A glycine, leaving a stretch of helix with no side chain, lay amid the leucines and charged residues of the binding site on the target, a DinB superfamily protein from Edaphobacillus lindanitolerans. All structures and outcomes described here were computed, and none was measured experimentally.

Target sequence: MSGFASKQSPTADKMDDKCAQVFRQIEFMHGSVLGMANVLTEADLAYRPWAGKRSLGELLGHMALLCSADLRLSDGDTEDQMKVYYRENRPDGLKESLLTLSRSVEELRGRYDLYTAASLEEKTTSWWGATYTRFGWLVQIAVHLAHHRGQLHSMLLTIGKDPERPLFE

Starting 80-residue minibinder: MTLLEQFLAKYPTFPSDALLARVESMTDKQKAEFKANLEAAIKAKKKAIAASTSGKDKDKLKSQLIDLQKAYNLFNILTQ

The predicted pose of the binder on its target:
């Protein structure tokens, strides 16, 4: 089996071309969330616009875990496993949240760098019954991140901290 | 060779833990220089994008700009 060569560089490996287009948007959203966070202080994290819904800090922590969490969901984690995951991994404060966000995006990239065309067609089902191909899960992750970025942006506007940044390329 | 140039030679996509480790090793002067060099690199990348006439080259430059902007924003958070 001498014909099997190891990869020369993780960054030199080609992500599937379609995945790369979706990931370009995820990377832009990642950067825009980091930019939004630059206008925040720790005190801002307590802001809670709606009773019984997430505070700004809780939303940011949820967004920080989003890529890693949705990978686990796509791998078949149960509802109870996901409850444990969120409880054990939820970041606290701005710095921890944004490091966690960056690590989770890097984990997602690392996984999709390794998927073959065949594995991208594999279907998996979430604990609540949603079935997607691996490619479909990447699209769902991008949509999920965009949804919460919209919530975050709205909260920033409401507290008078308009980041004045492009939301799209 | 600046600290940013040394970092980019090894880490062109700015892995978060590599950036954190670099920040933790820097003096305040080195942090200020690294930040200024990131700002200059972003400005230079935006200029190169505006001057590009190739869609393929422009897309590559835009991806590099995204990486630089992420690094800049994360660097600012890590150094607060």
């Amino acid at each position: 089996m001498s014909g099997f060569a190891s990869k020369q560089s993780p960054t030199a490996d080609k992500m599937d071309d379609k995945c790369a287009q979706v990931f370009r948007q995820i990377e832009f959203m990642h950067g825009s969330v980091l930019g939004m966070a630059n206008v925040l202080t720790e005190a801002d994290l307590a802001y809670r616009p709606w009773a019984g819904k997430r505070s700004l800090g809780e939303l940011l922590g949820h967004m920080a875990l989003l890529c890693s969490a949705d990978l686990r969901l796509s791998d078949g984690d149960t509802e109870d496993q996901m409850k444990v995951y969120y409880r054990e991994n939820r970041p606290d404060g701005l710095k921890e949240s944004l490091l966690t966000l960056s690590r989770s995006v890097e984990e997602l990239r690392g996984r999709y760098d390794l998927y073959t065309a065949a594995s991208l067609e594999e279907k998996t089902t979430s604990w609540w019954g949603a079935t997607y191909t691996r490619f479909g899960w990447l699209v769902q992750i991008a949509v999920h991140l965009a949804h919460h970025r919209g919530q975050l942006h709205s909260m920033l506007l409401t507290i008078g901290k308009d980041p004045e940044r492009p939301l799209f390329e | 060779m600046t600290l940013l140039e040394q970092f980019l030679a090894k880490y062109p996509t700015f892995p978060s833990d590599a950036l954190l480790a670099r920040v933790e090793s820097m003096t305040d002067k080195q942090k200020a220089e690294f930040k200024a060099n990131l700002e200059a690199a972003i400005k230079a990348k935006k200029k190169a994008i505006a001057a590009s006439t190739s869609g393929k080259d422009k897309d590559k430059l835009k991806s590099q700009l995204i990486d630089l902007q992420k690094a800049y924003n994360l660097f600012n958070i890590l150094t607060q």

The binder's fourth helix ran across that glycine, target G31, and the neighbouring L34, while its second helix met target L99, R103 and E106. Each candidate was made from, and compared with, the best design so far, called the working design. All mutations were in the binder.

Introducing L20V+K62E+L74T gave a large decline in predicted binding. No reliable pose emerged. Binder L20 and L74 had rested on target L99 and L34, so shortening both may have removed hydrophobic support; binder K62 had only grazed the target.

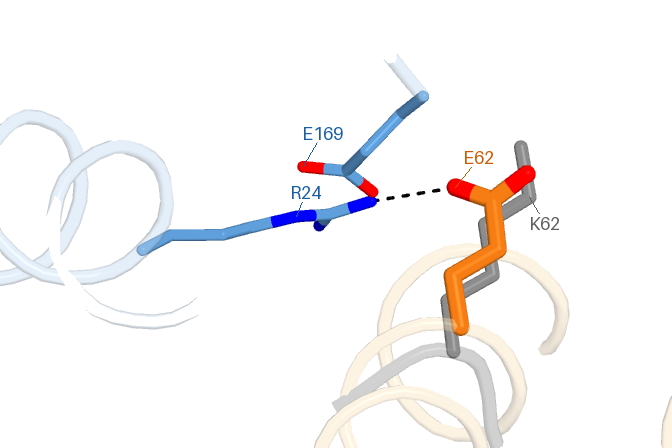
K62E near target R24 and E169, with the old side chain gray, the new one orange and target residues blue. Dashes in these pictures mark polar contacts in a single prediction; a bond that most other predictions lack is treated as absent in the text.

P15V+D17E+I77L made modelled binding much worse. The complex could not be placed with confidence. Binder D17 had formed a salt bridge with target R103, and binder I77 had lain against target N38, K95 and L98. Both replacements conserved chemistry, so length or branching may have mattered, as might the loop proline.

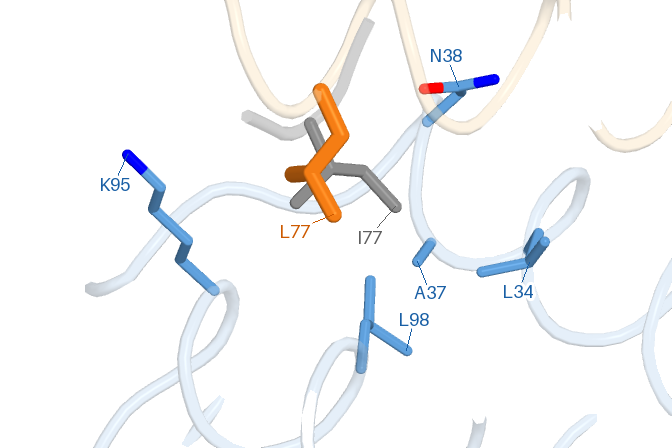
I77L with target L34, A37, N38, K95 and L98.

S16A+T27N+N73S was strongly favorable for predicted binding. Binder A16 lost the serine's side-chain hydrogen bond to target E106 but kept the backbone one, and binder position 27 stayed off the interface. Binder S73 gave up hydrogen bonds to target G31 and R165 while retaining contact with L34 and N38. A smaller residue may have let the helices sit closer, although no mutation was tested alone. This became the working design, in which binder K70 also hydrogen-bonded to target H30, binder N76 bonded to target N38, and binder L74 touched target L98 instead of L34.

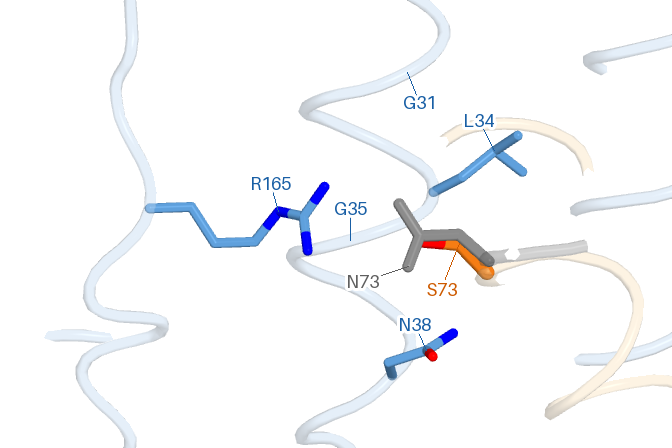
N73S with target G31, L34, G35, N38 and R165.

After D17W+L20Q+K70T, the binder was expected to bind far more loosely. Binder W17 lost the salt bridge to target R103, and binder Q20 hydrogen-bonded to that arginine instead of covering target L99. Binder T70 lost the lysine's salt bridge to target E27 and its bond to H30. Removing charge pairs from both helices probably contributed.

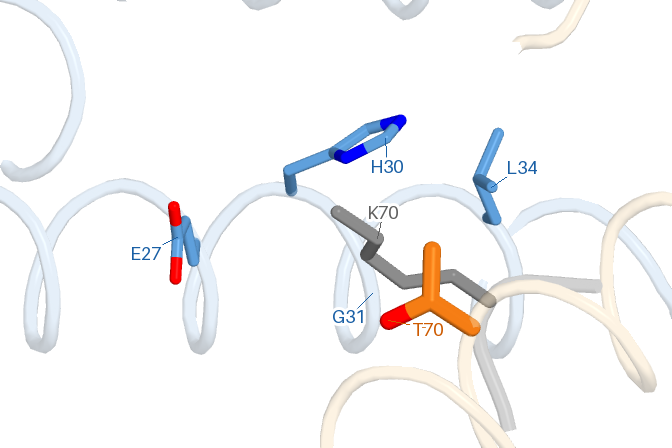
K70T with target E27, H30, G31 and L34.

Introducing A16M+I66L+K70L brought a steep fall in predicted binding. The pose shifted: binder M16 reached target L99 and R103, while binder L20 left L99 and binder L66 lost target F28. Binder L70 still lay on target H30 and G31 but had no charged tip to pair with E27.

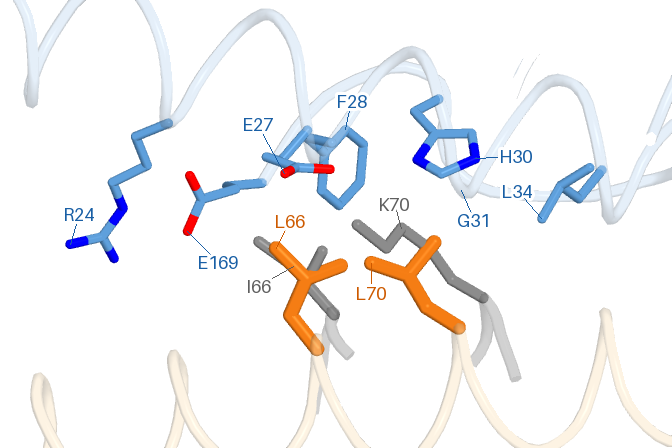
K70L+I66L with target E27, F28, H30, G31 and L34.

With A16H+L20K+I77R, the binder fared much worse in the model. No dependable pose was found. Binder L20 and I77 had covered target L99 and L98, and lysine at binder position 20 may have been poorly suited to a leucine surface beside the positive target R103.

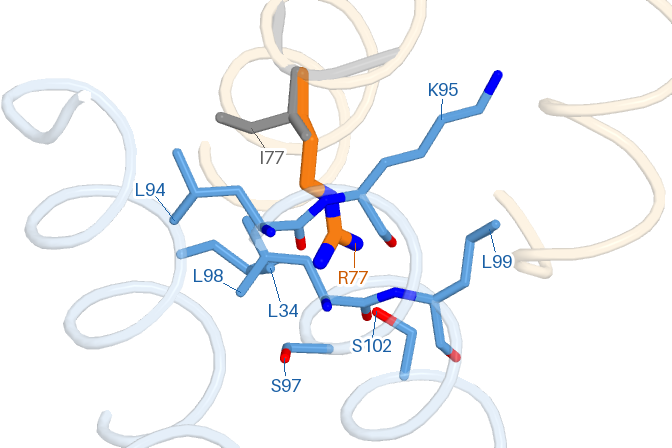
I77R, overlaid on the working design's pose, with target L94, K95, L98 and L99.

A16G+S73L+N76G was unfavorable for predicted binding. The backbone bond of binder residue 16 moved from target E106 to S102. Binder L73 added contact with target G35, but binder G76 lost the bond to target N38. The flexible glycines may also have weakened the binder's helices.

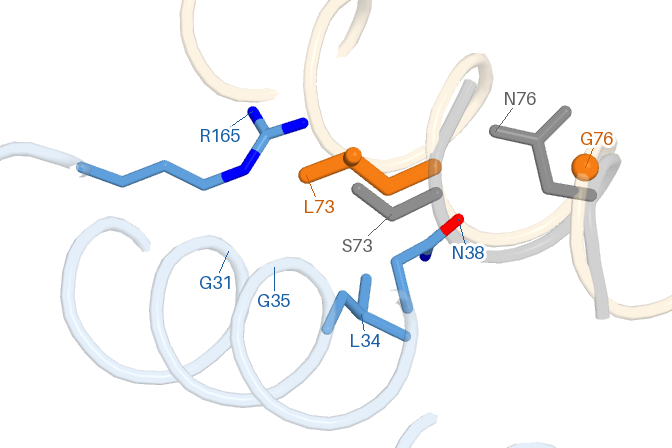
S73L+N76G with target G31, L34, G35, N38 and R165.

After D17A+Q69V+K70G, computed binding was far weaker. Binder position 69 made no lasting contact either way. Binder A17 and G70 only brushed the target, and the salt bridges to target R103 and E27 were gone, again suggesting that these pairs anchored the complex.

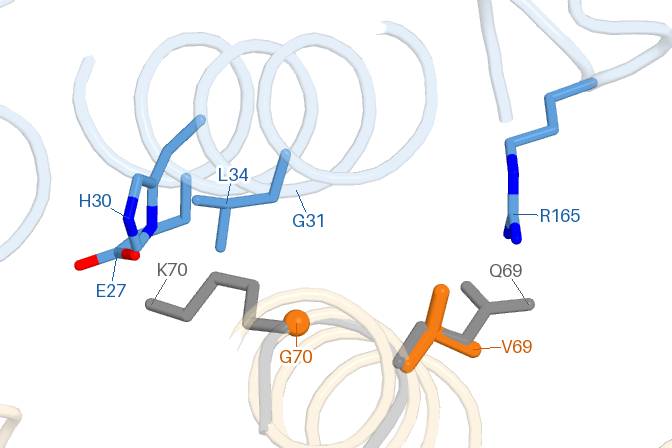
K70G+Q69V with target E27, H30, G31 and L34.

Introducing I66N+L74I+N76D lowered predicted binding. Binder N66 stayed on target F28 and bonded to the E27 backbone, and binder I74 added target L34 to L98. However, binder D76 lost the bond to target N38 and binder L20 came off target L99, losses that may have outweighed the gains.

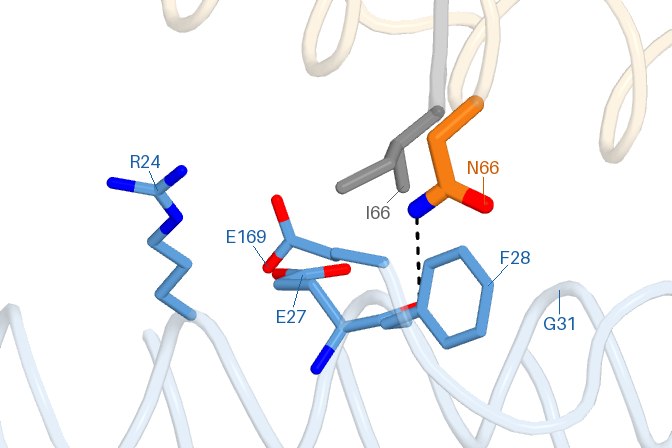
I66N with target R24, E27, F28 and G31.

L20I+Q69N+S73Q made the modelled interaction much poorer. It yielded no trustworthy pose. Glutamine may have been too bulky where binder S73 had sat against target L34 and N38, or isoleucine may have fitted target L99 less well than leucine.

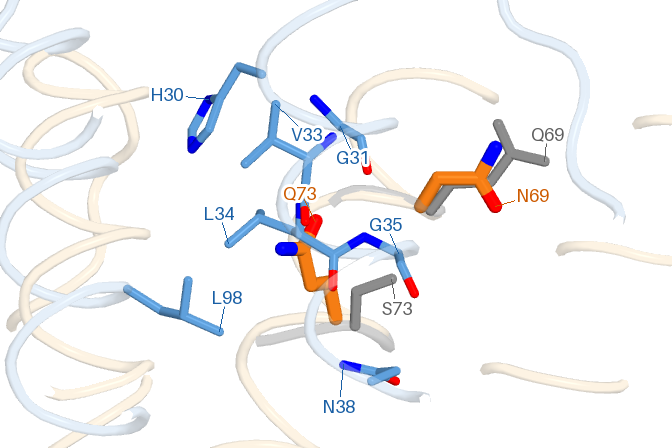
S73Q+Q69N, overlaid on the working design's pose, with target G31, L34, G35 and N38.

I66H+K70Y+I77M was highly unfavorable for computed binding. Binder H66 bonded to the backbone of target E27, binder Y70 bonded to target S102, and binder M77 reached target L94. These contacts apparently could not replace the lost salt bridge to target E27 or the bond from binder N76 to target N38.

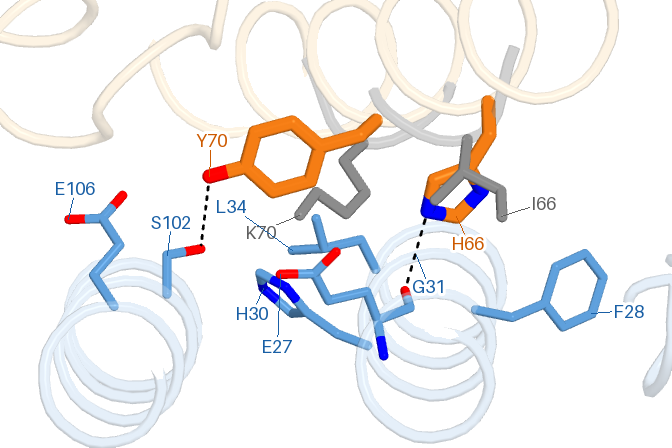
K70Y+I66H with target E27, F28, H30, L34 and S102.

After A16I+I66Q+I77K, the binder was predicted to hold far more weakly. Its placement was uncertain. Polar residues had replaced the isoleucines facing target F28 and L98, and a branched side chain now stood by the backbone bond to target E106; their effects could not be separated.

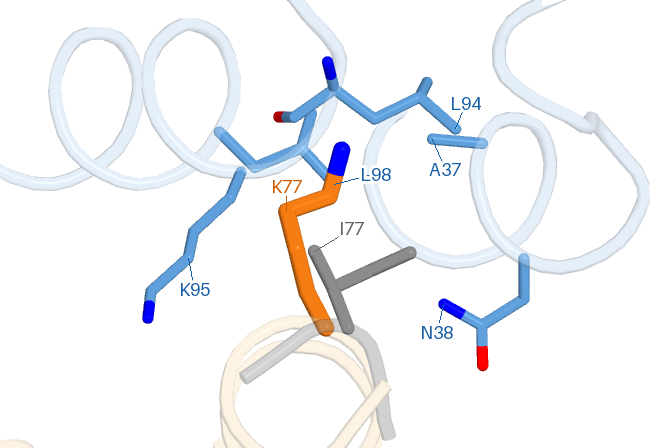
I77K, overlaid on the working design's pose, with target N38, L94, K95 and L98.

Introducing I66V+L74E+L78Q sharply reduced predicted binding. Binder V66 kept its contacts with target E27 and F28. Binder E74 and Q78 traded packing around target L98 and L99 for hydrogen bonds to S102 and the K95 backbone, probably a poor exchange on a patch of leucines.

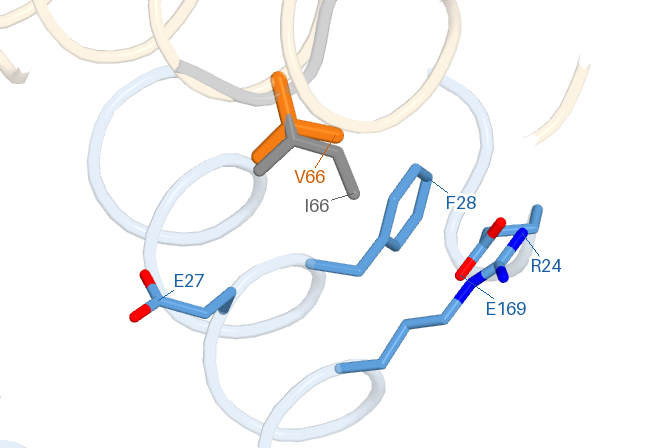
I66V with target R24, E27 and F28.

D17N+D59E+N76D left the binder much worse at binding in the prediction. No convincing complex formed. The mutations neutralized the partner of target R103, lengthened that of target R24 and put a charge beside target N38, any of which could have disrupted the polar pairing.

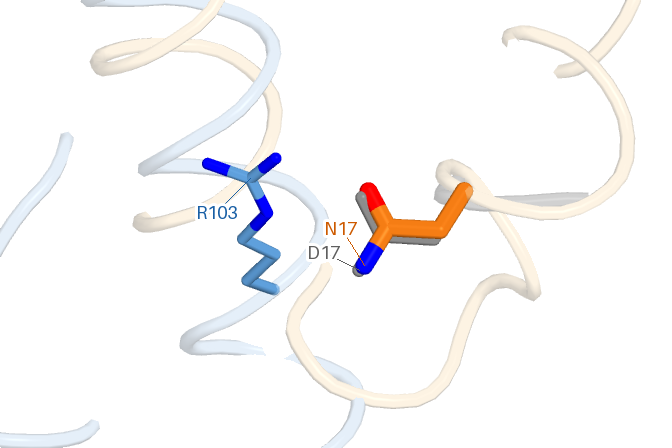
D17N, overlaid on the working design's pose, with target R103.

Q6R+Y11F+S63D was very unfavorable for modelled binding. Binder R6 stayed clear of the target and binder F11 scarcely met it. Binder D63 took over the salt bridge to target R24 from binder D59, while binder D17 came near the like-charged target E106. These modest changes did not clearly explain so large a decline.

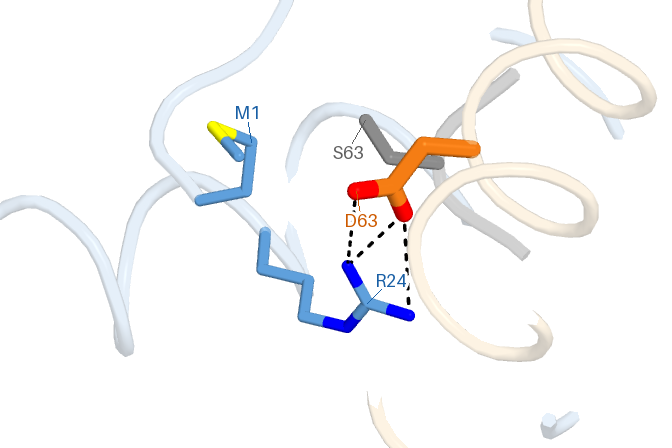
S63D with target M1 and R24.

After S63M+L74M+I77R, the binder was expected to bind about as before. Binder M63 reached target E27, and binder M74 spread across target L34, L98 and L99. Binder R77 laid its long stem along target L94, K95 and L98 and hydrogen-bonded to N38 and the backbone of A37 and L40, while binder N76 lost its bond to N38. Arginine could thus be accommodated here, suggesting that the earlier I77R decline depended on the accompanying mutations. The working design was retained.

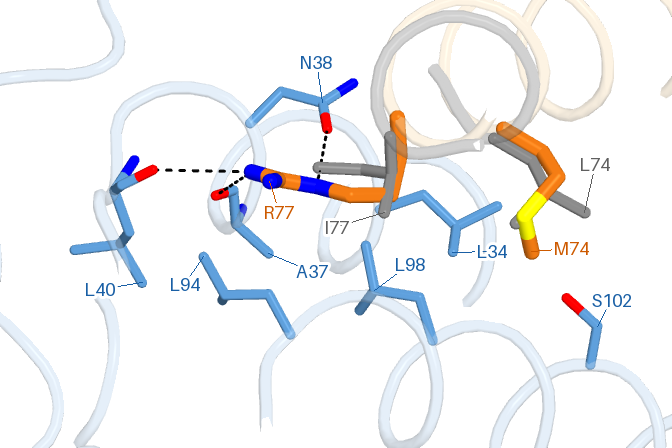
I77R+L74M with target L34, A37, N38, L40, L94 and L98.

Introducing P15M+I66L+Q80R improved predicted binding. Binder M15 met target A5, and binder L66 kept both target E27 and F28, so leucine was tolerated there with binder K70 intact. Binder R80, replacing a glutamine with no lasting contact, hydrogen-bonded to the backbone of target N38 and L40. Binder F14 also settled against target H30 and S102, and binder L74 gained target L99. The broader interface plausibly explained the gain, and this became the working design.

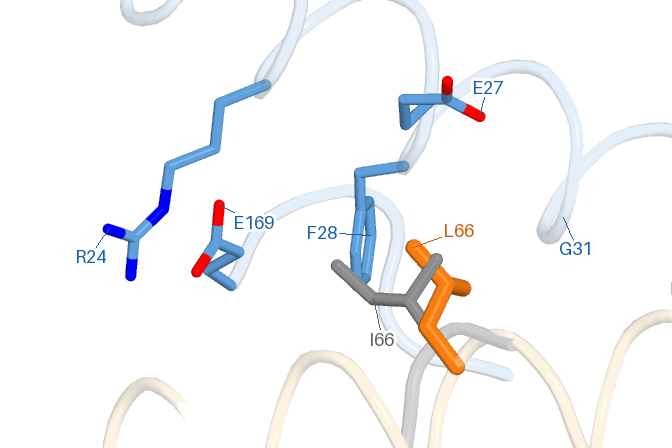
I66L with target R24, E27, F28 and G31.

The best design overall therefore carried S16A+T27N+N73S and P15M+I66L+Q80R, and was predicted to bind far better than the starting binder, with a confidently modelled interface.

Final sequence: MTLLEQFLAKYPTFMADALLARVESMNDKQKAEFKANLEAAIKAKKKAIAASTSGKDKDKLKSQLLDLQKAYSLFNILTR

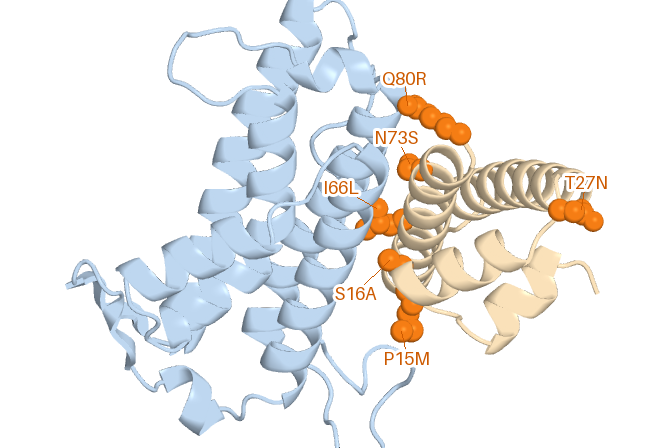
The final complex, with the target pale blue, the binder pale orange and side chains differing from the start as orange spheres.

Because mutations always came in groups, preferences at single positions remained inferences. The predictions favored binder K70 reaching across target G31 to E27 and H30, with binder D17 and D59 paired to target R103 and R24. They favored hydrophobic side chains at binder positions 20, 74, 77 and 78 over target L98 and L99, though arginine was tolerated at 77 in one combination, and leucine or isoleucine at 66 against target F28. Small residues suited binder positions 16 (alanine) and 73 (serine), while binder N76 and R80 supplied hydrogen bonds around target N38, and binder F14 and M15 extended the packing. The predictions argued against replacing binder D17, L20 or K70, enlarging binder residues 16 or 73, placing glycine in the contact helices, and putting short polar or acidic side chains on the target's leucine patch.